Questions and answers on a minibinder for a lysine-rich helical surface

How does a small protein hold on to a surface that is greasy in one spot and strongly charged in the next? That is the problem posed by the target here, a DUF3368 domain-containing protein from Methanobacteriaceae. Its binding site is built mostly from helices, where leucine and isoleucine side chains sit among several lysines, with asparagines and aspartates close by. A binder has to cover the nonpolar patches, answer the positive charge, and avoid placing the wrong charge near the acids. The structures and the binding outcomes below all come from a structure prediction model; none of them was measured.

Target sequence: MTLKIVDNTFISACLGEIDCINLLEISRSNYIISTTSEVHSETIAGFEGNLVDYAYENISIHPIDNDNYLELKEWLEDRYPQIDSGEISTFLLALLKFALEDKAYYYITDDNKMKKTILKLNNDPIFMDKLGINFDMNQFNVTGTIGFIKRLIDKNLISKDYIEPIIRNLEENGFYLTDKIKDYLRG

The starting binder is a 69-residue helical minibinder. In each round, a mutation is tried on the parent, meaning the best design so far, and it is carried forward only if the prediction favors it.

Starting binder sequence: NELEEKLKRMFRNLFGLDFDAFLKFLEERYGITKEQFLDAYETGDEKMFDIFDKAIDEALEEGPDFFIQ

The two are predicted to dock like this:
Amino acid sequence: MTLKIVDNTFISACLGEIDCINLLEISRSNYIISTTSEVHSETIAGFEGNLVDYAYENISIHPIDNDNYLELKEWLEDRYPQIDSGEISTFLLALLKFALEDKAYYYITDDNKMKKTILKLNNDPIFMDKLGINFDMNQFNVTGTIGFIKRLIDKNLISKDYIEPIIRNLEENGFYLTDKIKDYLRG
Amino acid sequence: NELEEKLKRMFRNLFGLDFDAFLKFLEERYGITKEQFLDAYETGDEKMFDIFDKAIDEALEEGPDFFIQ
């Protein structure tokens, strides 16, 4: 099964924002869903304990236990204090997995601050020197919650009958869906 | 050009935006040309990056002409 690295936004969508399908169960049945200890701590801070326990029965937690990557995490946190530690940690987990396994993984995030920072980091010689691997940042696979759901629909892992209920759930829970995005989901 | 091709892929991968459409948007709304964007990106011009950050947010909110992944 292919690995998907998730942040707290995706987990929140699974637990409360999309309720017409069991997105977490569908995702774990088809992919290995992984996150970091930092994101787990954010989930604990944001949700009732029984919901956290349920979510993390289905999600693998991977600590960043590489000294170079822990130093890189601190450097990023100091340089970009506007980005939550959970977002930085999932980005670094994706990079560490690429370094160990030579695979670009899907990193599922809806945080535009992190995405904009990734664009800057691609041209940052200090970051690239600290990273210590040859990585072409344009091969880094990023998607948001909507893009991931579309992938599940296109693979017939979510029935097309749920497209309109999913759109309704997303709008009710604060996602801005333009007509173009709705048409994207509808195919 | 290698940088332009990298940026096309990055804008698609990170934001689901077509880079050429973004450059047109940037010029129409901010008066920033492609040459100015590429120069600022290569030199790491922090003031220009603040503008680019805002322009990216606006392009995402206005529903770009292109595929979101």
């Amino acid at each position: 099964m292919t690995l998907k690295i998730v942040d707290n936004t995706f987990i929140s969508a699974c637990l409360g924002e999309i309720d017409c399908i069991n997105l977490l169960e569908i995702s774990r049945s088809n992919y290995i869903i992984s996150t970091t200890s930092e994101v787990h701590s954010e989930t604990i801070a944001g949700f009732e304990g029984n919901l956290v326990d349920y979510a993390y029965e289905n999600i693998s937690i991977h600590p960043i236990d590489n000294d170079n990557y822990l130093e890189l995490k601190e450097w990023l946190e100091d340089r970009y204090p506007q980005i939550d530690s959970g977002e930085i940690s999932t980005f670094l987990l994706a990079l560490l997995k690429f370094a160990l396994e030579d695979k670009a993984y899907y990193y599922i995030t809806d945080d535009n601050k992190m995405k904009k920072t990734i664009l800057k980091l691609n041209n940052d010689p200090i970051f690239m020197d600290k990273l210590g691997i040859n990585f072409d940042m344009n091969q880094f696979n990023v998607t948001g919650t909507i893009g991931f759901i579309k992938r599940l629909i296109d693979k017939n892992l979510i029935s097309k009958d749920y497209i309109e209920p999913i759109i309704r759930n997303l709008e009710e829970n604060g996602f801005y869906l333009t007509d173009k995005i709705k048409d994207y989901l509808r195919g | 050009n290698e940088l332009e091709e990298k940026l096309k892929r990055m804008f698609r991968n990170l934001f689901g935006l077509d880079f050429d459409a973004f450059l047109k948007f940037l010029e129409e709304r901010y008066g920033i040309t492609k040459e100015q964007f590429l120069d600022a990106y290569e030199t790491g011009d922090e003031k220009m990056f603040d503008i680019f950050d805002k322009a990216i947010d606006e392009a995402l909110e206005e529903g770009p002409d292109f595929f979101i992944q």

In the starting model, the binder's helix 1 lays M10, F11 and L14 against the target's L119, while F15 covers the target's K115 and K116. Y41, on helix 3, reaches the target's L119, N122 and N123. On helix 4, the binder's D53 and D57 pair with the target's K120 and K116.

Q: Compare the E61M variant with the parent: which is predicted to bind the target more tightly?

A: Neither; the two look equivalent in the prediction, so the parent stays. The binder's E61 sits on helix 4 at the rim of the interface, where it has only marginal contact with the target's T178. M61 has the same marginal contact. Swapping a charged side chain for a nonpolar one probably matters little where so little is touched.

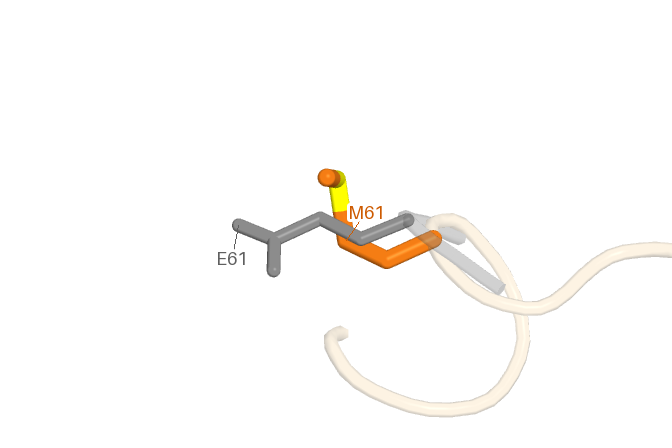
Close-up of E61M, with the old side chain in gray and the new one in orange; no target residue, which would be blue, is close enough to be drawn. Here and below, any dashes link polar atoms that lie close in one sampled model; the text follows the consensus of the predictions, so the two can differ.

Q: Is the L14E variant worth synthesizing if the goal is tighter binding?

A: No, it is predicted to bind far worse, and the parent stays. The binder's L14, on helix 1, nestles against the target's I118, L119 and V142. With E14 the model gives no pose reliable enough to read contacts from. The likely reason is that a negative charge is poorly suited to a spot lined with nonpolar side chains.

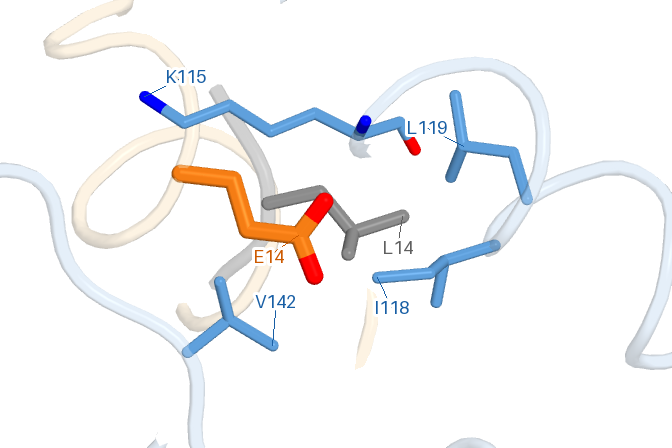
Close-up of L14E, with the target's K115, I118, L119 and V142 drawn.

Q: Were the binder to carry D53E, how would it fare against the target relative to the parent?

A: Likely on par with it, so D53 is kept. In the parent, D53 on helix 4 lies against the target's K116 and forms a salt bridge with K120. E53 still covers K116, but the salt bridge is gone, as is one between the binder's D65 and the target's K180. In exchange, the binder's L14 gains a backbone hydrogen bond to K115, and F49 reaches L119. The negative charge beside the lysines is preserved, which may be why little changes.

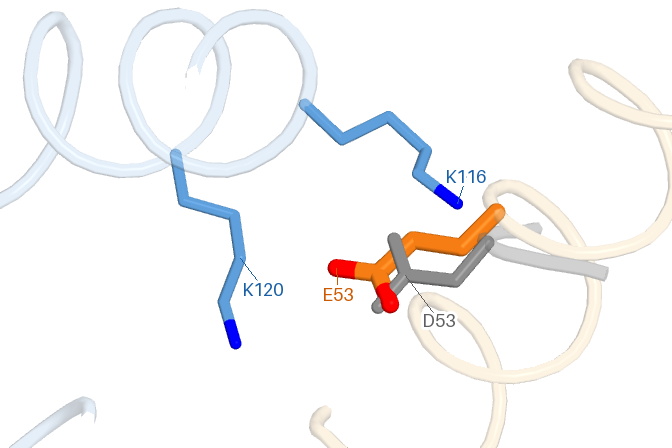
Close-up of D53E, with the target's K116 and K120 drawn.

Q: Categorise E42D: affinity-enhancing, affinity-reducing, or affinity-neutral?

A: Affinity-neutral, by prediction, and the parent is unchanged. The binder's E42, on helix 3, meets the target's N123 through a hydrogen bond from its own backbone, and D42 makes the same one. Since the side chain is not what makes this contact, shortening it plausibly costs nothing.

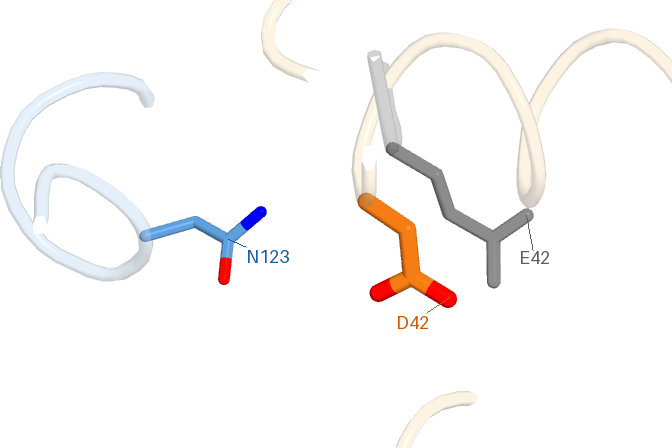
Close-up of E42D, with the target's N123 drawn.

Q: Compare the F15Y variant with the parent: which is predicted to bind more tightly?

A: The parent does; the variant is predicted to be plainly worse. The binder's F15, on helix 1, rests on the target's K115 and K116. Y15 keeps both contacts and even adds a hydrogen bond from its side chain to the backbone of K115. The contacts therefore do not explain the loss. What can be said is that an extra polar group at this position brings no predicted benefit, even when it finds a partner.

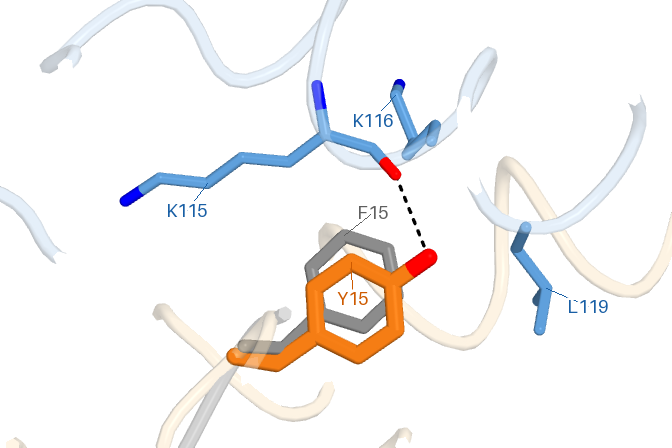
Close-up of F15Y, with the target's K115, K116 and L119 drawn.

Q: Is the Y41K variant worth synthesizing if tighter binding is the goal?

A: No, it is predicted to be a weaker binder than the parent, and Y41 stays. On helix 3, the binder's Y41 packs against the target's L119 and N123, and hydrogen-bonds to N122, to N123 and to the backbone of L119. K41 retains only the last of these. The binder's L14 picks up new contact with K115, but that does not make up the difference. Losing the aromatic ring, and the packing it provides, is a reasonable explanation.

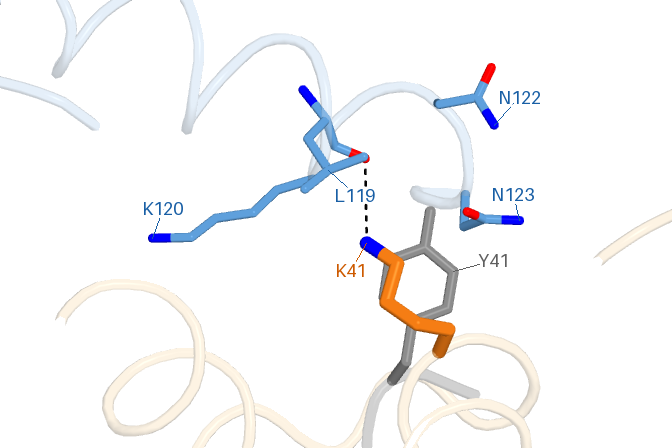
Close-up of Y41K, with the target's L119, K120, N122 and N123 drawn.

Q: Were the binder to carry D53I, how would it fare against the target relative to the parent?

A: Likely far worse, so D53 is kept again. I53 still lies against the target's K116, and the binder's F49 gains contact with L119, but the salt bridge to K120 disappears. D53E loses that salt bridge too, without a predicted penalty, so the missing bridge alone cannot be the answer. The better inference is that this position needs a negative charge near the target's lysines, and isoleucine has none.

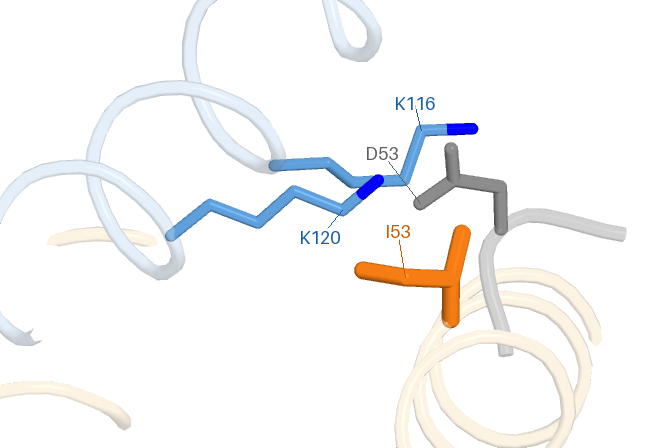
Close-up of D53I, with the target's K116 and K120 drawn.

Q: Categorise I68Y: affinity-enhancing, affinity-reducing, or affinity-neutral?

A: Affinity-neutral, as far as the model can tell, and the parent stays. I68 lies in the loop at the binder's tail and has no lasting contact with the target in this parent. Y68 has none either, so the larger aromatic side chain gains nothing to hold.

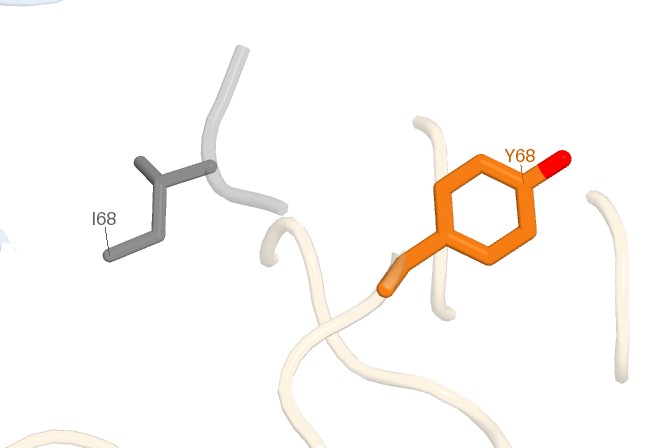
Close-up of I68Y, with the old binder laid onto the new pose; no target residue is close enough to be drawn.

Q: Compare the D57E variant with the parent: which is predicted to bind the target more tightly?

A: The parent does, with the variant modelled as worse. On helix 4, the binder's D57 forms a salt bridge with the target's K116, and E57 forms it too. The binder's L14 also gains contact with K115. Nothing in these contacts accounts for the drop. The charge is the same, so the longer side chain may be what is unwelcome here, but that is only a guess.

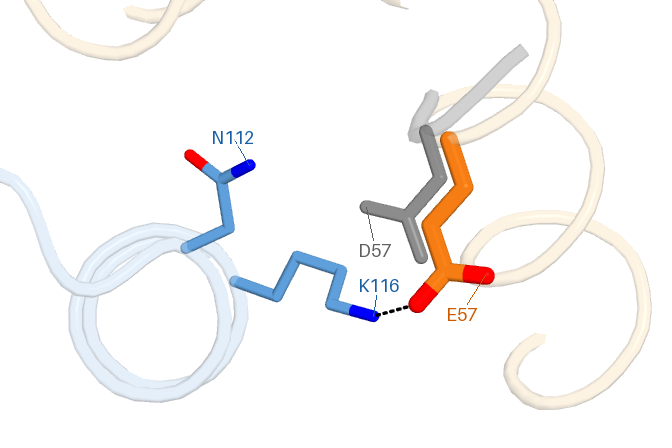
Close-up of D57E, with the target's N112 and K116 drawn.

Q: Is the F67L variant worth synthesizing if the goal is tighter binding?

A: Probably not; predicted binding looks unchanged, and F67 remains. In the binder's tail loop, F67 packs against the target's Y184, and the smaller L67 loses that contact. Elsewhere, the binder's L14 gains a backbone hydrogen bond to K115. The contact with Y184 appears to contribute little in this parent.

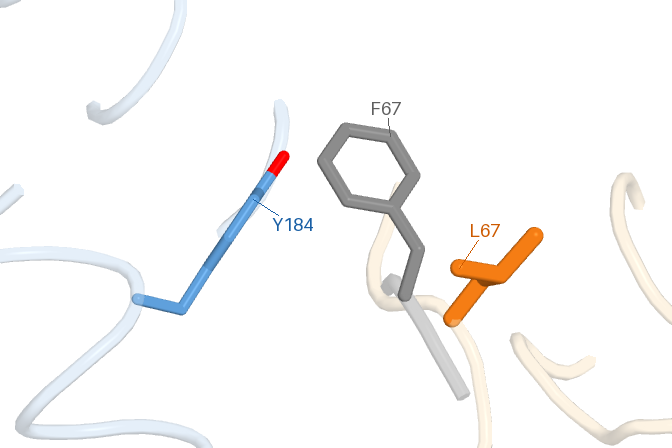
Close-up of F67L, with the target's Y184 drawn.

Q: Were the binder to carry Q69N, how would it fare against the target relative to the parent?

A: Likely on par with it, so Q69 is kept. This is the last residue of the binder's tail. Q69 only grazes the target's T143 and Y184, and N69 only grazes V142. With such loose contact on both sides, exchanging one neutral polar side chain for a slightly shorter one would not be expected to count for much.

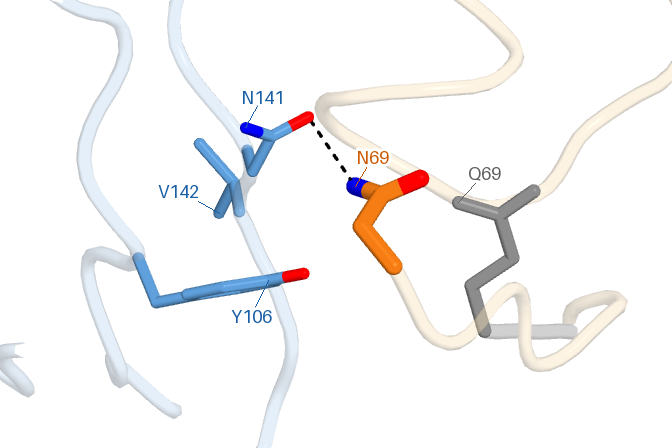
Close-up of Q69N, with the old binder laid onto the new pose and the target's Y106, N141 and V142 drawn.

Q: Categorise G44Q: affinity-enhancing, affinity-reducing, or affinity-neutral?

A: Affinity-enhancing, by prediction, so Q44 is carried forward into a new parent. G44 sits in a loop after helix 3 and touches nothing on the target. Q44 packs against the target's D124, and a neutral polar side chain is a sensible neighbor for an acid. Along helix 1, the binder's K6 and M10 gain backbone hydrogen bonds to N138, and L14 gains one to K115, while R9 lets go of N138 and L14 of V142.

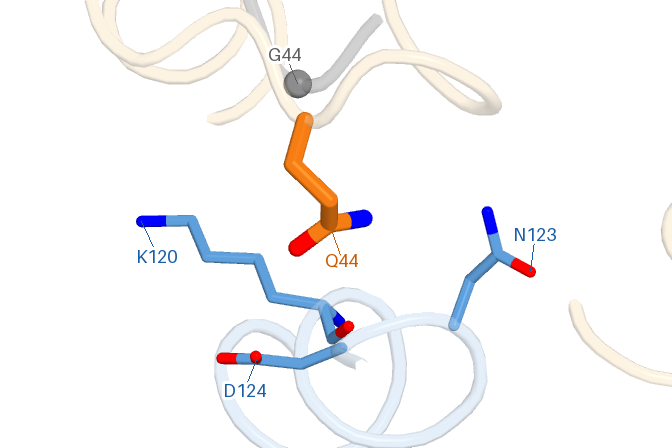
Close-up of G44Q, with the target's K120, N123 and D124 drawn.

Q: Compare the F11R variant with the parent, which now carries Q44: which is predicted to bind more tightly?

A: The parent does, by a wide margin. The binder's F11, on helix 1, packs against the target's L119. With R11 the model no longer settles on a trustworthy pose, so there are no new contacts to compare. A positive charge probably makes a poor replacement for an aromatic ring against a leucine, especially on a surface already rich in lysine.

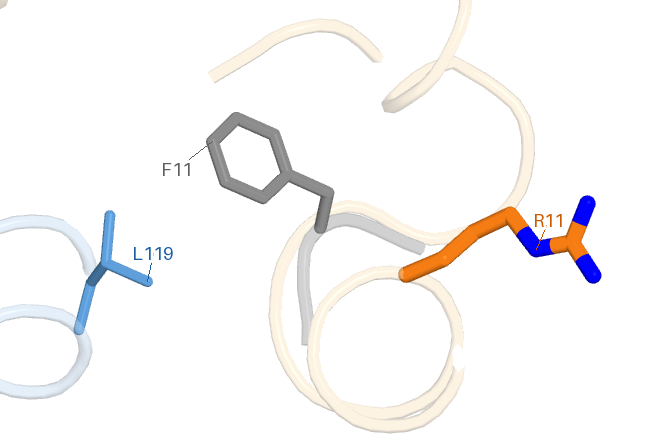
Close-up of F11R, with the variant laid onto the earlier design's pose and the target's L119 drawn.

Q: Is the I56W variant worth synthesizing if tighter binding is the goal?

A: No, it is predicted to bind far worse, and I56 stays. The binder's I56, on helix 4, covers the target's K116. W56 covers K116 and reaches L119 as well, while the binder's D53 gains a salt bridge with K116. On contacts alone this looks like an improvement, so they do not explain the result. Tryptophan's bulk may simply be too much for this position.

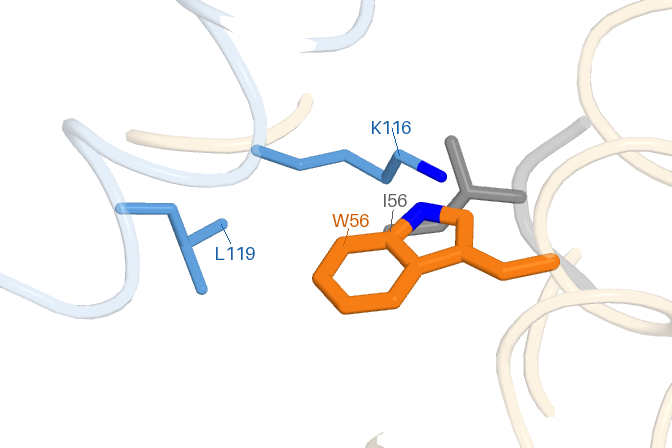
Close-up of I56W, with the target's K116 and L119 drawn.

Q: Were the binder to carry I56V, how would it fare against the target relative to the parent?

A: Likely on par with it, so I56 is kept. V56 still packs against the target's K116, and the binder's L14 touches V142 again. Valine is nonpolar like isoleucine and only slightly smaller, which fits the unchanged prediction.

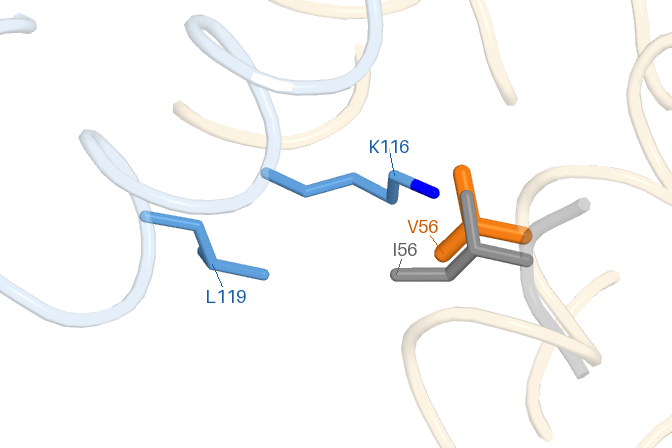
Close-up of I56V, with the target's K116 and L119 drawn.

Q: Categorise Q69N, now tried on the parent that carries Q44: affinity-enhancing, affinity-reducing, or affinity-neutral?

A: Affinity-enhancing this time, by prediction, so N69 joins Q44 in the parent. Q69 has no lasting contact in this parent. N69 hydrogen-bonds through its backbone to the target's T143 and to the backbone of G147, and the binder's F15 now reaches L119. The same mutation looked neutral before Q44 was present, so its value seems to depend on context. The contacts do not show how the two positions are linked.

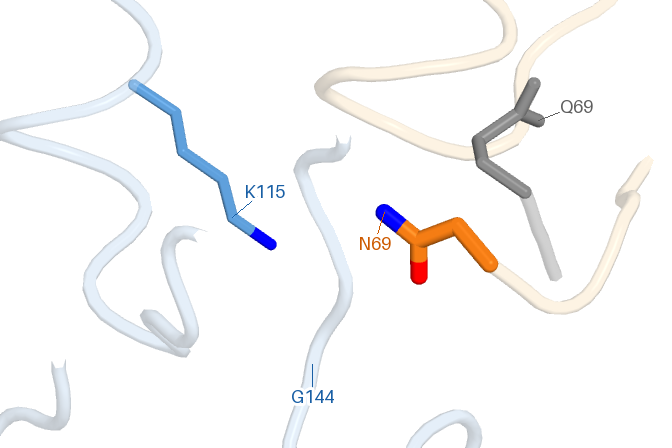
Close-up of Q69N on the parent carrying Q44, with the old binder laid onto the new pose and the target's K115 and G144 drawn.

Q: Compare the Q44E variant with the parent: which is predicted to bind the target more tightly?

A: The parent does, and the variant is modelled as far worse. In the parent, the side chain of Q44 hydrogen-bonds to the backbone of the target's K120 and packs against D124. E44 is close to it in size but places a negative charge near that aspartate, and repulsion is the likely cost. The binder's K6, M10 and N13 also lose their hydrogen bonds to N138, although R9 regains contact there and Y41 bonds to N122.

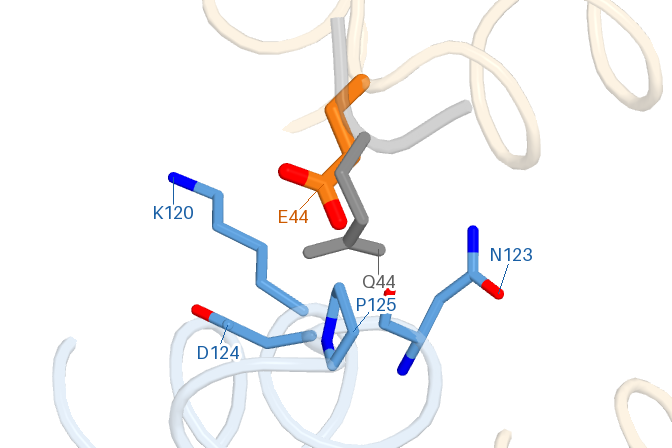
Close-up of Q44E, with the target's K120, N123, D124 and P125 drawn.

Q: Is the G63N variant worth synthesizing if the goal is tighter binding?

A: Probably not; predicted binding looks unchanged, and G63 stays. Neither G63 nor N63, in the loop after helix 4, has lasting contact with the target. Other contacts shift: the binder's D53 gains a backbone hydrogen bond to K116 and I68 reaches I146, while F15 lets go of L119. These changes add up to no predicted advantage.

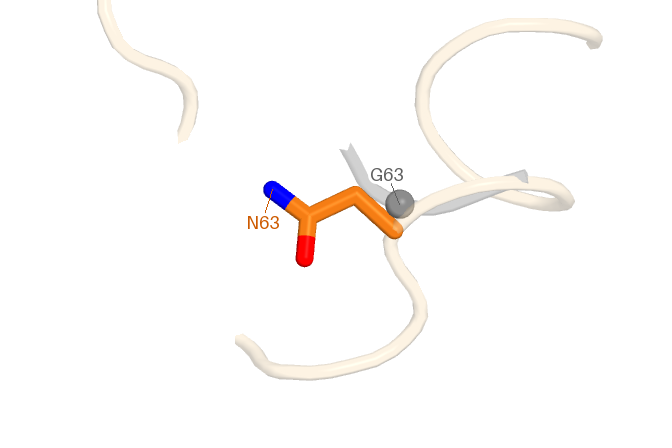
Close-up of G63N; no target residue is close enough to be drawn.

Q: Which design stands at the end?

A: The starting binder with G44Q + Q69N, which is predicted to bind far better than the start.

Final binder sequence: NELEEKLKRMFRNLFGLDFDAFLKFLEERYGITKEQFLDAYETQDEKMFDIFDKAIDEALEEGPDFFIN

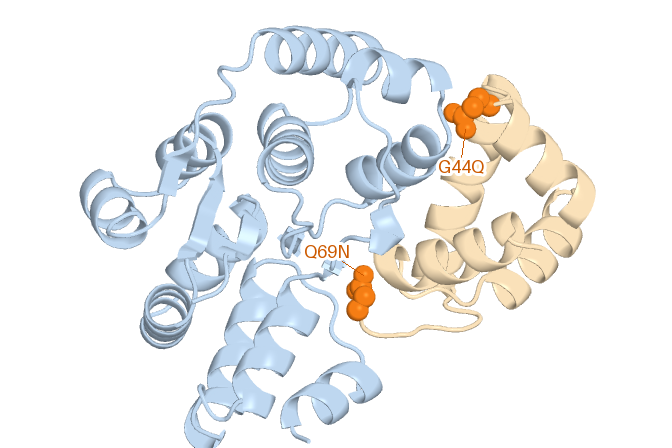
The whole final complex, with the target in pale blue, the binder in pale orange, and the side chains that differ from the start shown as orange spheres.

Q: What does this target want from a binder?

A: The predictions favor a nonpolar core on helix 1. The binder's F11 and L14 meet the target's L119, and the charge tried at each position is predicted to be ruinous. Position 15 favors phenylalanine over tyrosine, and position 41 favors tyrosine over lysine, since tyrosine can both pack and hydrogen-bond.

Facing the target's K116 and K120, helix 4 does best with acids at 53 and 57. Position 53 tolerates glutamate but not isoleucine, while 57 appears to prefer aspartate even to glutamate. Between them, position 56 suits a mid-sized nonpolar side chain: isoleucine or valine, not tryptophan.

Near the target's D124, position 44 favors a neutral polar side chain that can reach the surface. Glutamine is predicted to help, and glutamate to hurt badly. At position 69, asparagine is favored only once Q44 is in place, so a neutral result on one parent may deserve a second look on another. The same caution applies to position 68, which was tested before the final model brought I68 against the target's I181 and Y184.

Positions 42, 61 and 63 appear tolerant of the changes tried, and offer little leverage. What to avoid, on these predictions, is charge in the nonpolar core, loss of the acid at 53, a negative charge beside D124, and the assumption that more contacts always mean tighter binding.